Side-chain substitutions in a minibinder against a flavin reductase-like protein

The target was a bacterial flavin reductase-like protein with this sequence: MALFREISTDDLSFNPFSKVLKQWMLISAGTEKDCNTMTASWGMFGGLWRKNVVQIFIRPQRFTKTFIDSYDSVTLSFLPERYREALKICGTISGRDTDKWKEAGISPYPINGTVAVAEAELVIVGKKLYSQFFDPKLFVDKTVDADCYPDKDYHEAYIYEVCRVFEKAR

The starting design was a 75-residue minibinder: MEEDLEKLKGMSRPERVRYIRRRALALMRRRKAGGSREDLEREASLLLELAEEFNLSGVFEFDFPPRLFFDMLLQ

The predicted pose of the binder on its target:
């Protein structure tokens, strides 16, 4: 029995304004043997370039960024509430310094030629289309820059086409 | 508190980051284990003060200001 079953994006039903912001997600990249993950509370779902897309935001110093930049695919894993501590741990420590998977009590799971989180209830697989760092000259509301980037560590924004969606089997 | 400040003054920035991260992890574990709410809030307030004193707000993987981050850890 496979751990996940594939579904259509048409089967998704959630509030896009709160899904990432309230439930959070784990952003994972790499292969089963060479991967990392990080917690994110910022992200978007939508349509662009006649594709279903997701957008993620990664600061330049994040360890997971080296994996995101090295691989074409990413996964977004949404976990049940009982794994809230795992998300807090993955948002607090770096895989550079520790085995984040072991500390959080979660496991990498090979899926679609990339890696996701075995404990997820929903997995979105994305293929990179575009990325760009936020340009500080372009903040119309300068308080966003001041509030979110006091160290000038502007996020790179990545747009991914949603290729496949999986939910936990059963 | 005064002892913690002196300890961190003797560290490099990477060492301070690791120190605060380890204590944040320990705080989460104590909360899960049913630690006293008063004690947990006291520790969170201390770690917040240390993070602000040494300007460590940008070192966590989460995109929260230090105050919101430590509040979130106690939830």

All structures and binding changes here were predicted and scored by computer, not measured at the bench.

The first design, F62Y+F69N, was inferior by the score to the starting baseline. The binder's Phe62, in a loop, had rested against the target's Trp24, Thr39, Ser41 and Gly91, while Phe69 in its fourth helix lay on target Thr92. The variant could not be placed reliably. Both substitutions added polarity, which may have suited these packing sites poorly.

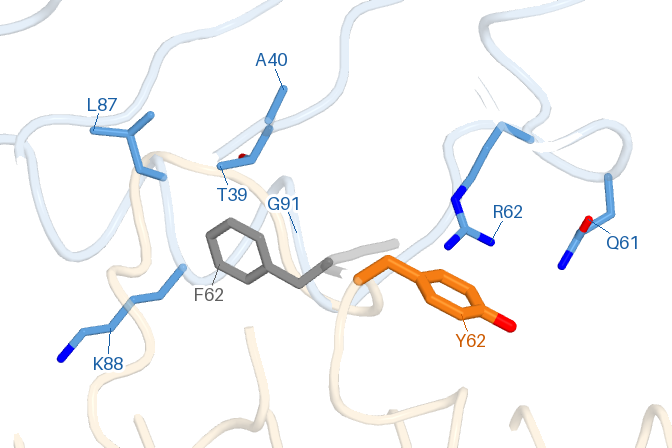
F62Y is overlaid on the baseline pose near target Thr39 and Gly91, with the old side chain gray, the new one orange and target residues blue. Each close-up shows one of several predicted models, with close polar atoms joined by dashes; the text goes by what most predictions agree on, which may be fewer bonds.

L25F+M28R+F69N was predicted to be deleterious. In the binder's second helix, Leu25 had touched target Ile89, and Met28 had covered target Lys88, Ile89 and Thr92. No dependable binding geometry emerged. An arginine near the target's lysine could be repelled, but the added bulk at 25 or the loss of the ring at 69 could also have been responsible.

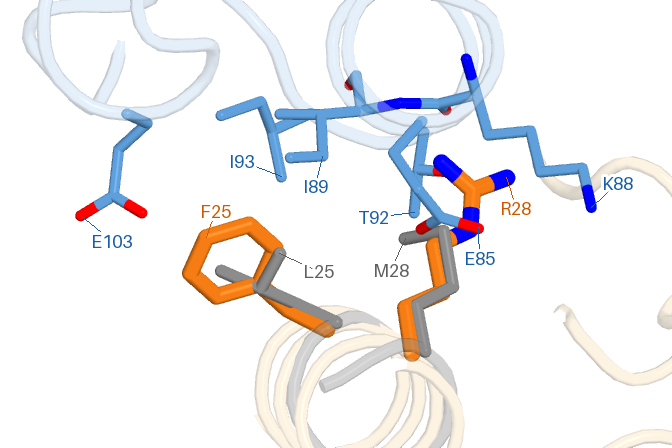
M28R and L25F are superimposed on the baseline pose beside target Lys88, Ile89 and Thr92.

Predicted affinity was lower with F62L+D63E+L73Y. The binder's loop residue Asp63 had formed salt bridges with target Arg59 and Arg62, a hydrogen bond with His155 and a contact with Trp42, whereas binder Leu73 only grazed the surface. Glutamate keeps the charge but carries it farther out, perhaps too far for that network. With three changes and an uncertain pose, the cause remained open.

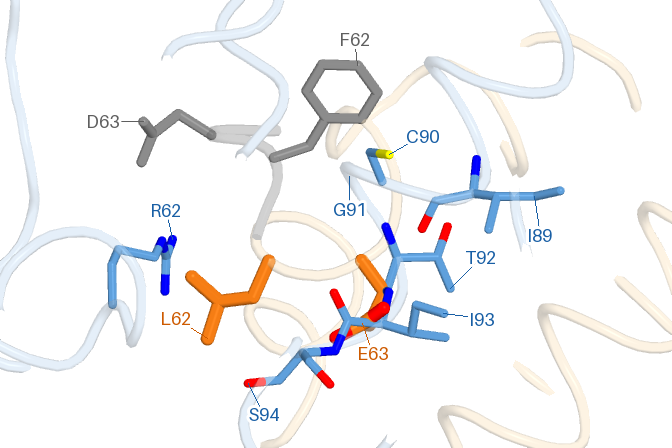
F62L and D63E are drawn on the baseline pose with target Arg62 and Gly91.

E61N+L73Q also scored as inferior. In the binder's loop, Glu61 had paired with target Lys100 and made backbone hydrogen bonds to target Arg62 and Gly91. Asparagine cannot form that salt bridge, a plausible cost, although the modelled complex was too uncertain to show what either substitution did.

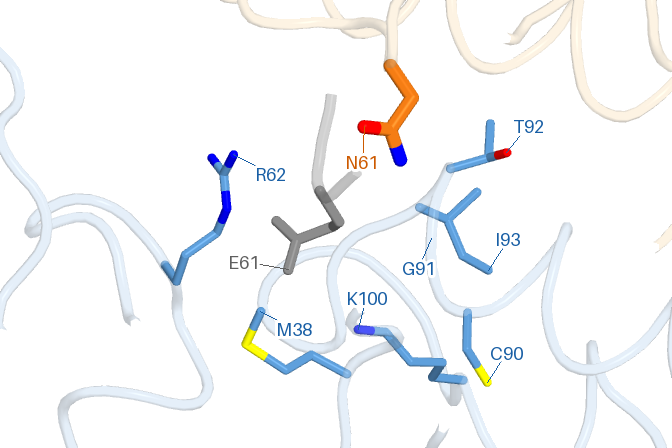
E61N is laid onto the baseline pose among target Arg62, Gly91 and Lys100.

The combination M28Q+E61T+L73Y lowered predicted affinity and gave no trustworthy pose. It again removed the binder's charge at 61, while putting a polar amide where Met28 had met target Ile89 and enlarging the marginal residue at 73. Any of these could have contributed.

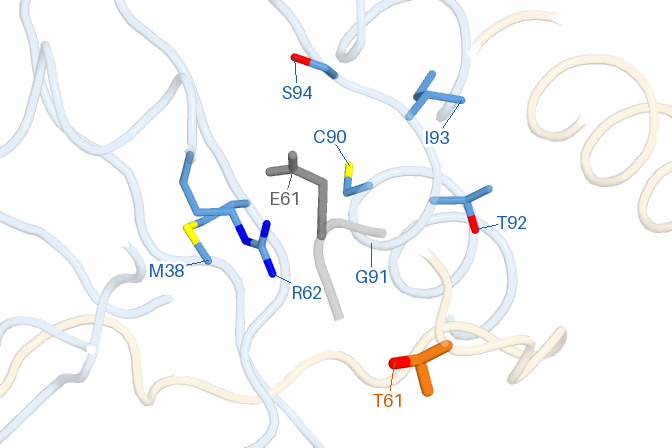
E61T appears on the baseline pose next to target Arg62, Gly91 and Ser94.

M28V+F62Q was predicted to be neutral, and the baseline stayed. Binder Val28 reached only target Lys88. Binder Gln62 gave up the ring's contacts with target Trp24, Thr39 and Ser41, but still touched Gly91 and made a backbone hydrogen bond to Arg62. New contacts elsewhere, including a hydrogen bond from binder Arg29 to the backbone of target Glu103, may have offset the losses.

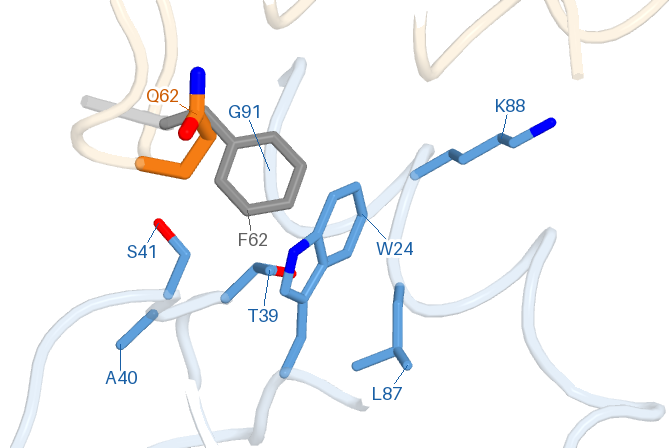
F62Q is shown with target Trp24, Thr39, Ser41 and Gly91.

F60S+E61D was far superior by the score and became the baseline. Binder Ser60 kept the backbone hydrogen bond to target Arg62, suggesting that the phenyl ring had offered the interface little. Binder Asp61 held the salt bridge to target Lys100 and added one to Arg62. The binder's Arg13 also paired with target Asp151, while its Arg21 lost target Asp97. Better charge pairing may explain the gain, but neither substitution was tested alone.

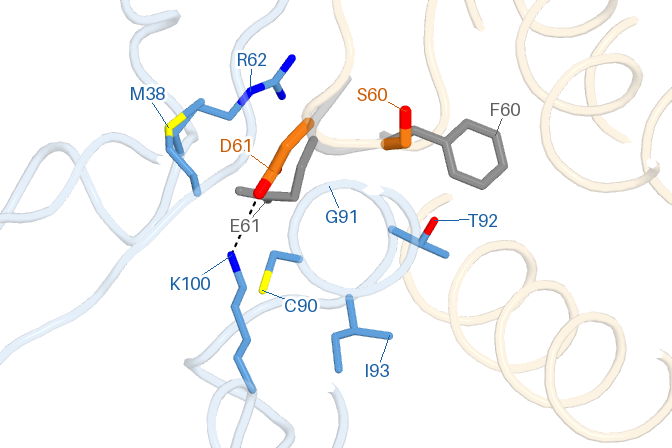
E61D and F60S are shown near target Arg62, Gly91 and Lys100.

Against this baseline, M28I+D61E+D71V left predicted affinity about the same and was not kept. Binder Ile28 preserved methionine's contacts and also reached target Glu85. Binder Glu61 lost the salt bridge to target Arg62, but regained a backbone hydrogen bond to it and touched Ser94. Position 71, in the binder's fourth helix, made no lasting contact as either aspartate or valine.

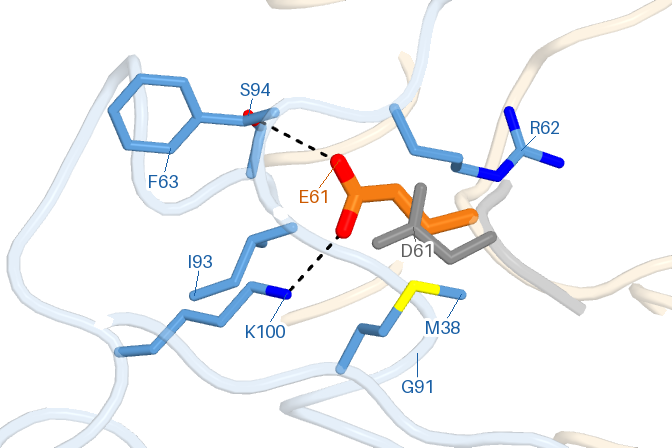
D61E is pictured with target Arg62, Ser94 and Lys100.

D61N+D63H was predicted to be strongly deleterious. Binder Asn61 still hydrogen-bonded to target Arg62, but the salt bridges to Arg62 and Lys100 were gone. Binder His63 stayed against target Trp42 while losing aspartate's links to Arg59 and His155. Removing two acids from a loop facing so many basic side chains probably cost more than the new contacts at binder Ser57 could repay.

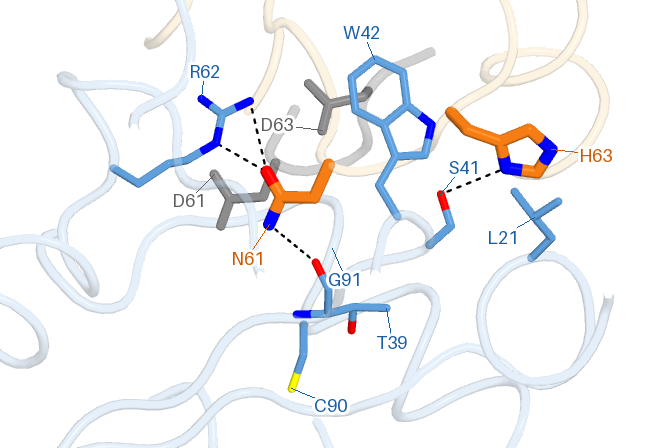
D61N and D63H are seen beside target Ser41, Trp42 and Arg62.

With L25H+S60D, predicted affinity was much lower. Binder Leu25 had lain against target Ile93 and Glu103, and histidine may have been too polar or awkwardly shaped there. Binder Ser60 had engaged target Arg62 through a backbone bond, so an extra acid was not assured of a partner. The variant's placement was unreliable, leaving both ideas tentative.

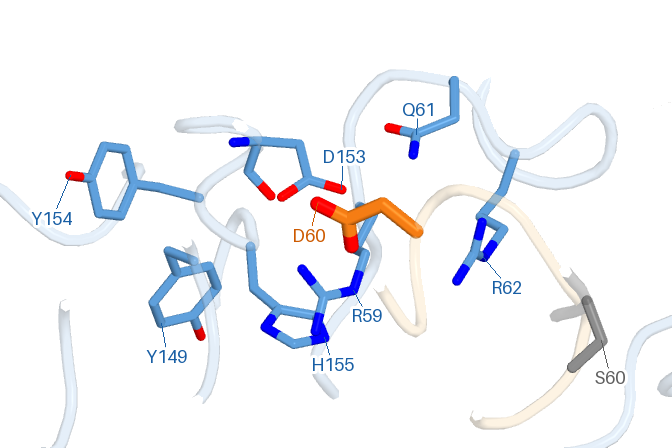
S60D is mapped onto the baseline pose near target Arg59, Arg62 and Asp153.

M28I+K32Y+D61E gave much higher predicted affinity, and all three substitutions were carried forward. Lys32, in the binder's second helix, had made no stable contact, but tyrosine lay against target Glu85 and Lys88 and hydrogen-bonded to the latter. Its ring can cover the carbon stems of charged side chains while its hydroxyl meets their tips. Binder Ile28 retained methionine's partners, and Glu61 gained a hydrogen bond to target Ser94 while keeping Lys100. Because M28I+D61E had been neutral alongside D71V, Tyr32 was the likeliest source of the gain, unless D71V had masked a benefit.

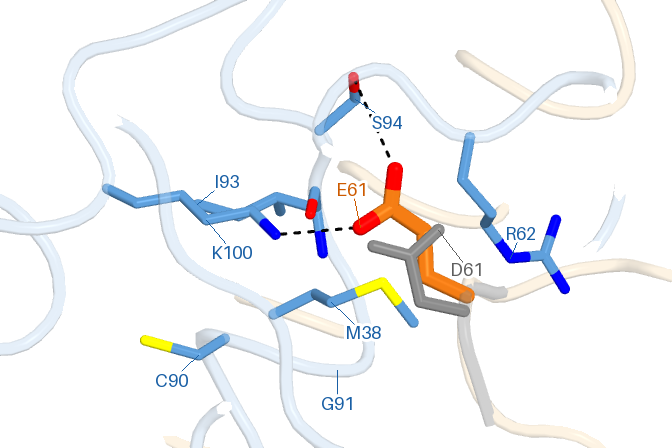
D61E is displayed among target Arg62, Gly91, Ser94 and Lys100.

I28V+D63E was far inferior to the new baseline by the score, with no well-defined pose. Valine shortened the binder side chain covering target Lys88, Ile89 and Thr92, and glutamate lengthened the acid serving target Arg59 and His155. Val28 had earlier appeared in a neutral design, whereas both designs with Glu63 fell. That hinted at a need for aspartate's length without isolating it.

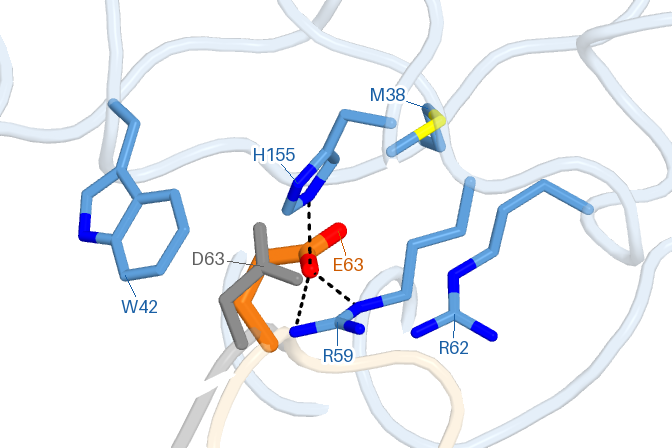
D63E is shown alongside target Trp42, Arg59 and His155.

L25M+R29H lowered predicted affinity sharply. Binder Leu25 had nestled against target Ile89 and Ile93, and Arg29, a helical turn along, had held target Glu103 by both side chain and backbone. Shorter and mostly uncharged, histidine would struggle to do the same, and methionine is more flexible than leucine. The prediction settled on no clear arrangement to confirm either cost.

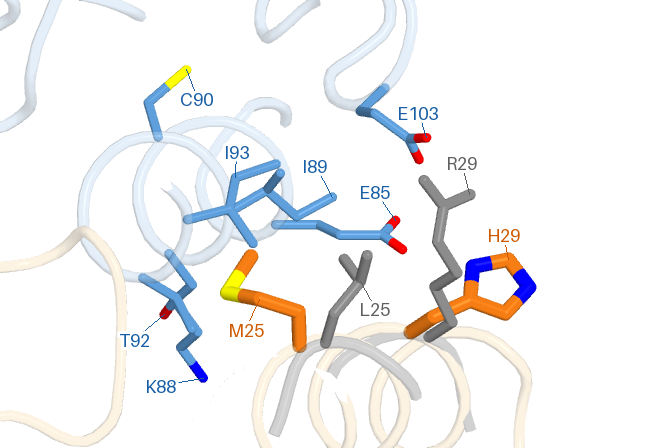
L25M and R29H are overlaid on the baseline pose with target Ile89, Ile93 and Glu103.

The pair R18H+Y32K was predicted to be highly deleterious. Position 18, in the binder's second helix, only brushed target Asp97 before and after. Binder Lys32 formed a salt bridge with target Glu85 but lost tyrosine's packing and hydrogen bond with target Lys88, and binder Met72 lost its backbone bond to that lysine too. This supported a role for Tyr32, though an effect of His18 could not be excluded.

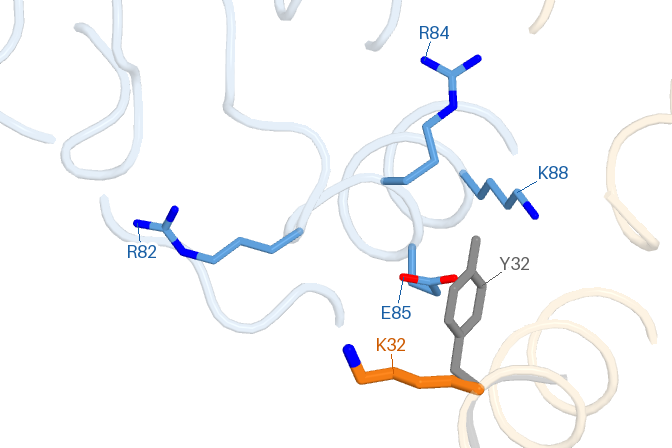
Y32K is pictured next to target Glu85 and Lys88.

S57P+E61Q scored as far inferior, and its pose was doubtful. The binder's loop residue Ser57 had hydrogen-bonded to target Asp151. Proline lacks that hydroxyl and restricts the backbone, while glutamine matches Glu61 in size but lacks the charge that paired with target Lys100. Either change might have unsettled the loop.

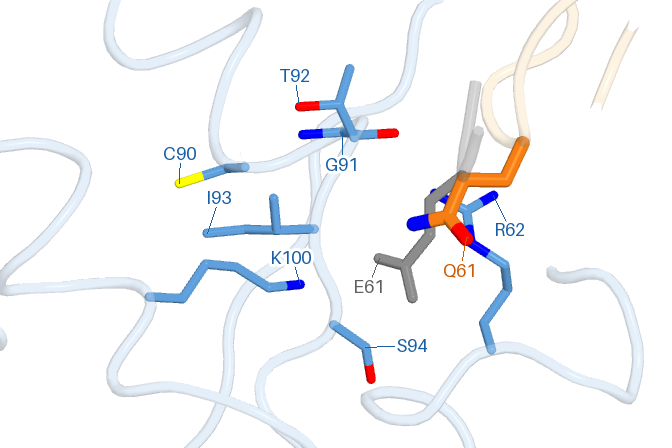
E61Q is drawn with target Arg62, Ser94 and Lys100.

Predicted affinity was much lower for L25Y+Y32V. It put a large, partly polar ring where binder Leu25 had fitted against two target isoleucines. At 32, valine had no hydroxyl and was probably too short to span target Glu85 and Lys88. Without a credible model of the complex, these explanations rested on the old contacts alone.

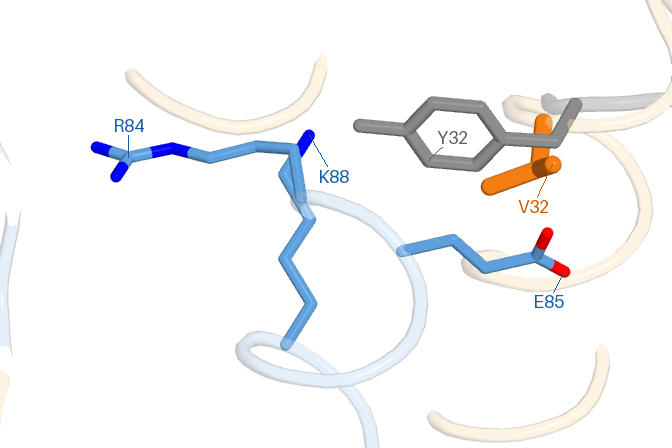
Y32V is superimposed on the baseline pose by target Arg84, Glu85 and Lys88.

E61R+M72F was predicted to be severely deleterious. In the binder's fourth helix, Phe72 reproduced methionine's contacts with target Trp24 and Lys88. Binder Arg61 touched more of the target than glutamate had, but placed a positive charge beside target Arg62 and Lys100, and binder Phe62 lost its backbone bond to target Gly91. Charge repulsion that outweighed the extra packing was the most plausible reading.

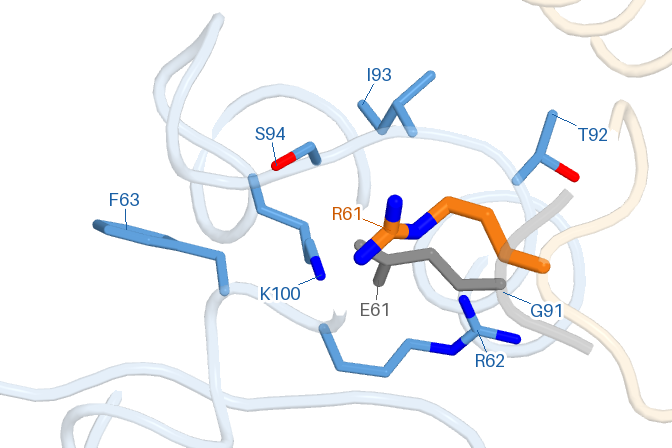
E61R is shown among target Arg62, Gly91, Ser94 and Lys100.

The best design overall, far superior to the start by the score, carried M28I+K32Y+F60S, with position 61 back at its original glutamate: MEEDLEKLKGMSRPERVRYIRRRALALIRRRYAGGSREDLEREASLLLELAEEFNLSGVSEFDFPPRLFFDMLLQ

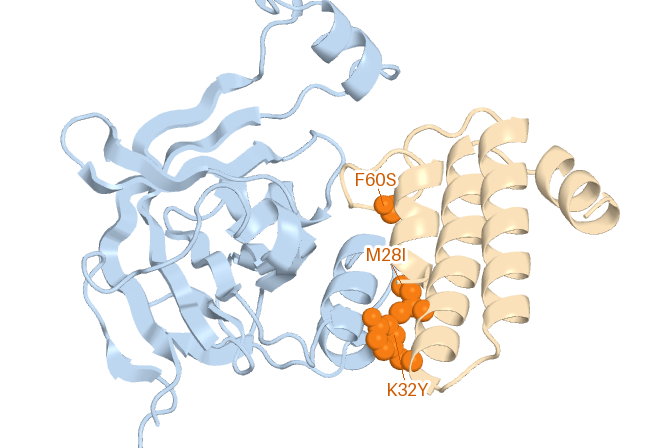
The final complex has the target in pale blue, the binder in pale orange and the side chains that differ from the start as orange spheres.

For this target, the predictions favored an acidic binder loop facing the target's Arg59, Arg62 and Lys100. Either glutamate or aspartate served at binder position 61, aspartate was preferred at 63, and a small serine sufficed at 60. Binder Phe62, Phe64 and Met72 gathered around target Trp24, with binder Phe69 on target Thr92, although glutamine at 62 was tolerated in one combination.

Along the binder's second helix, the predictions favored aliphatic residues at 25 and 28 against target Ile89 and its neighbors, arginine at 29 for target Glu103, and tyrosine at 32 across target Glu85 and Lys88. They argued against neutralizing or reversing the loop's acids, lengthening Asp63, putting a ring at 25 or asparagine at 69, and giving up Tyr32. Since every design changed several residues, each of these preferences remains an inference.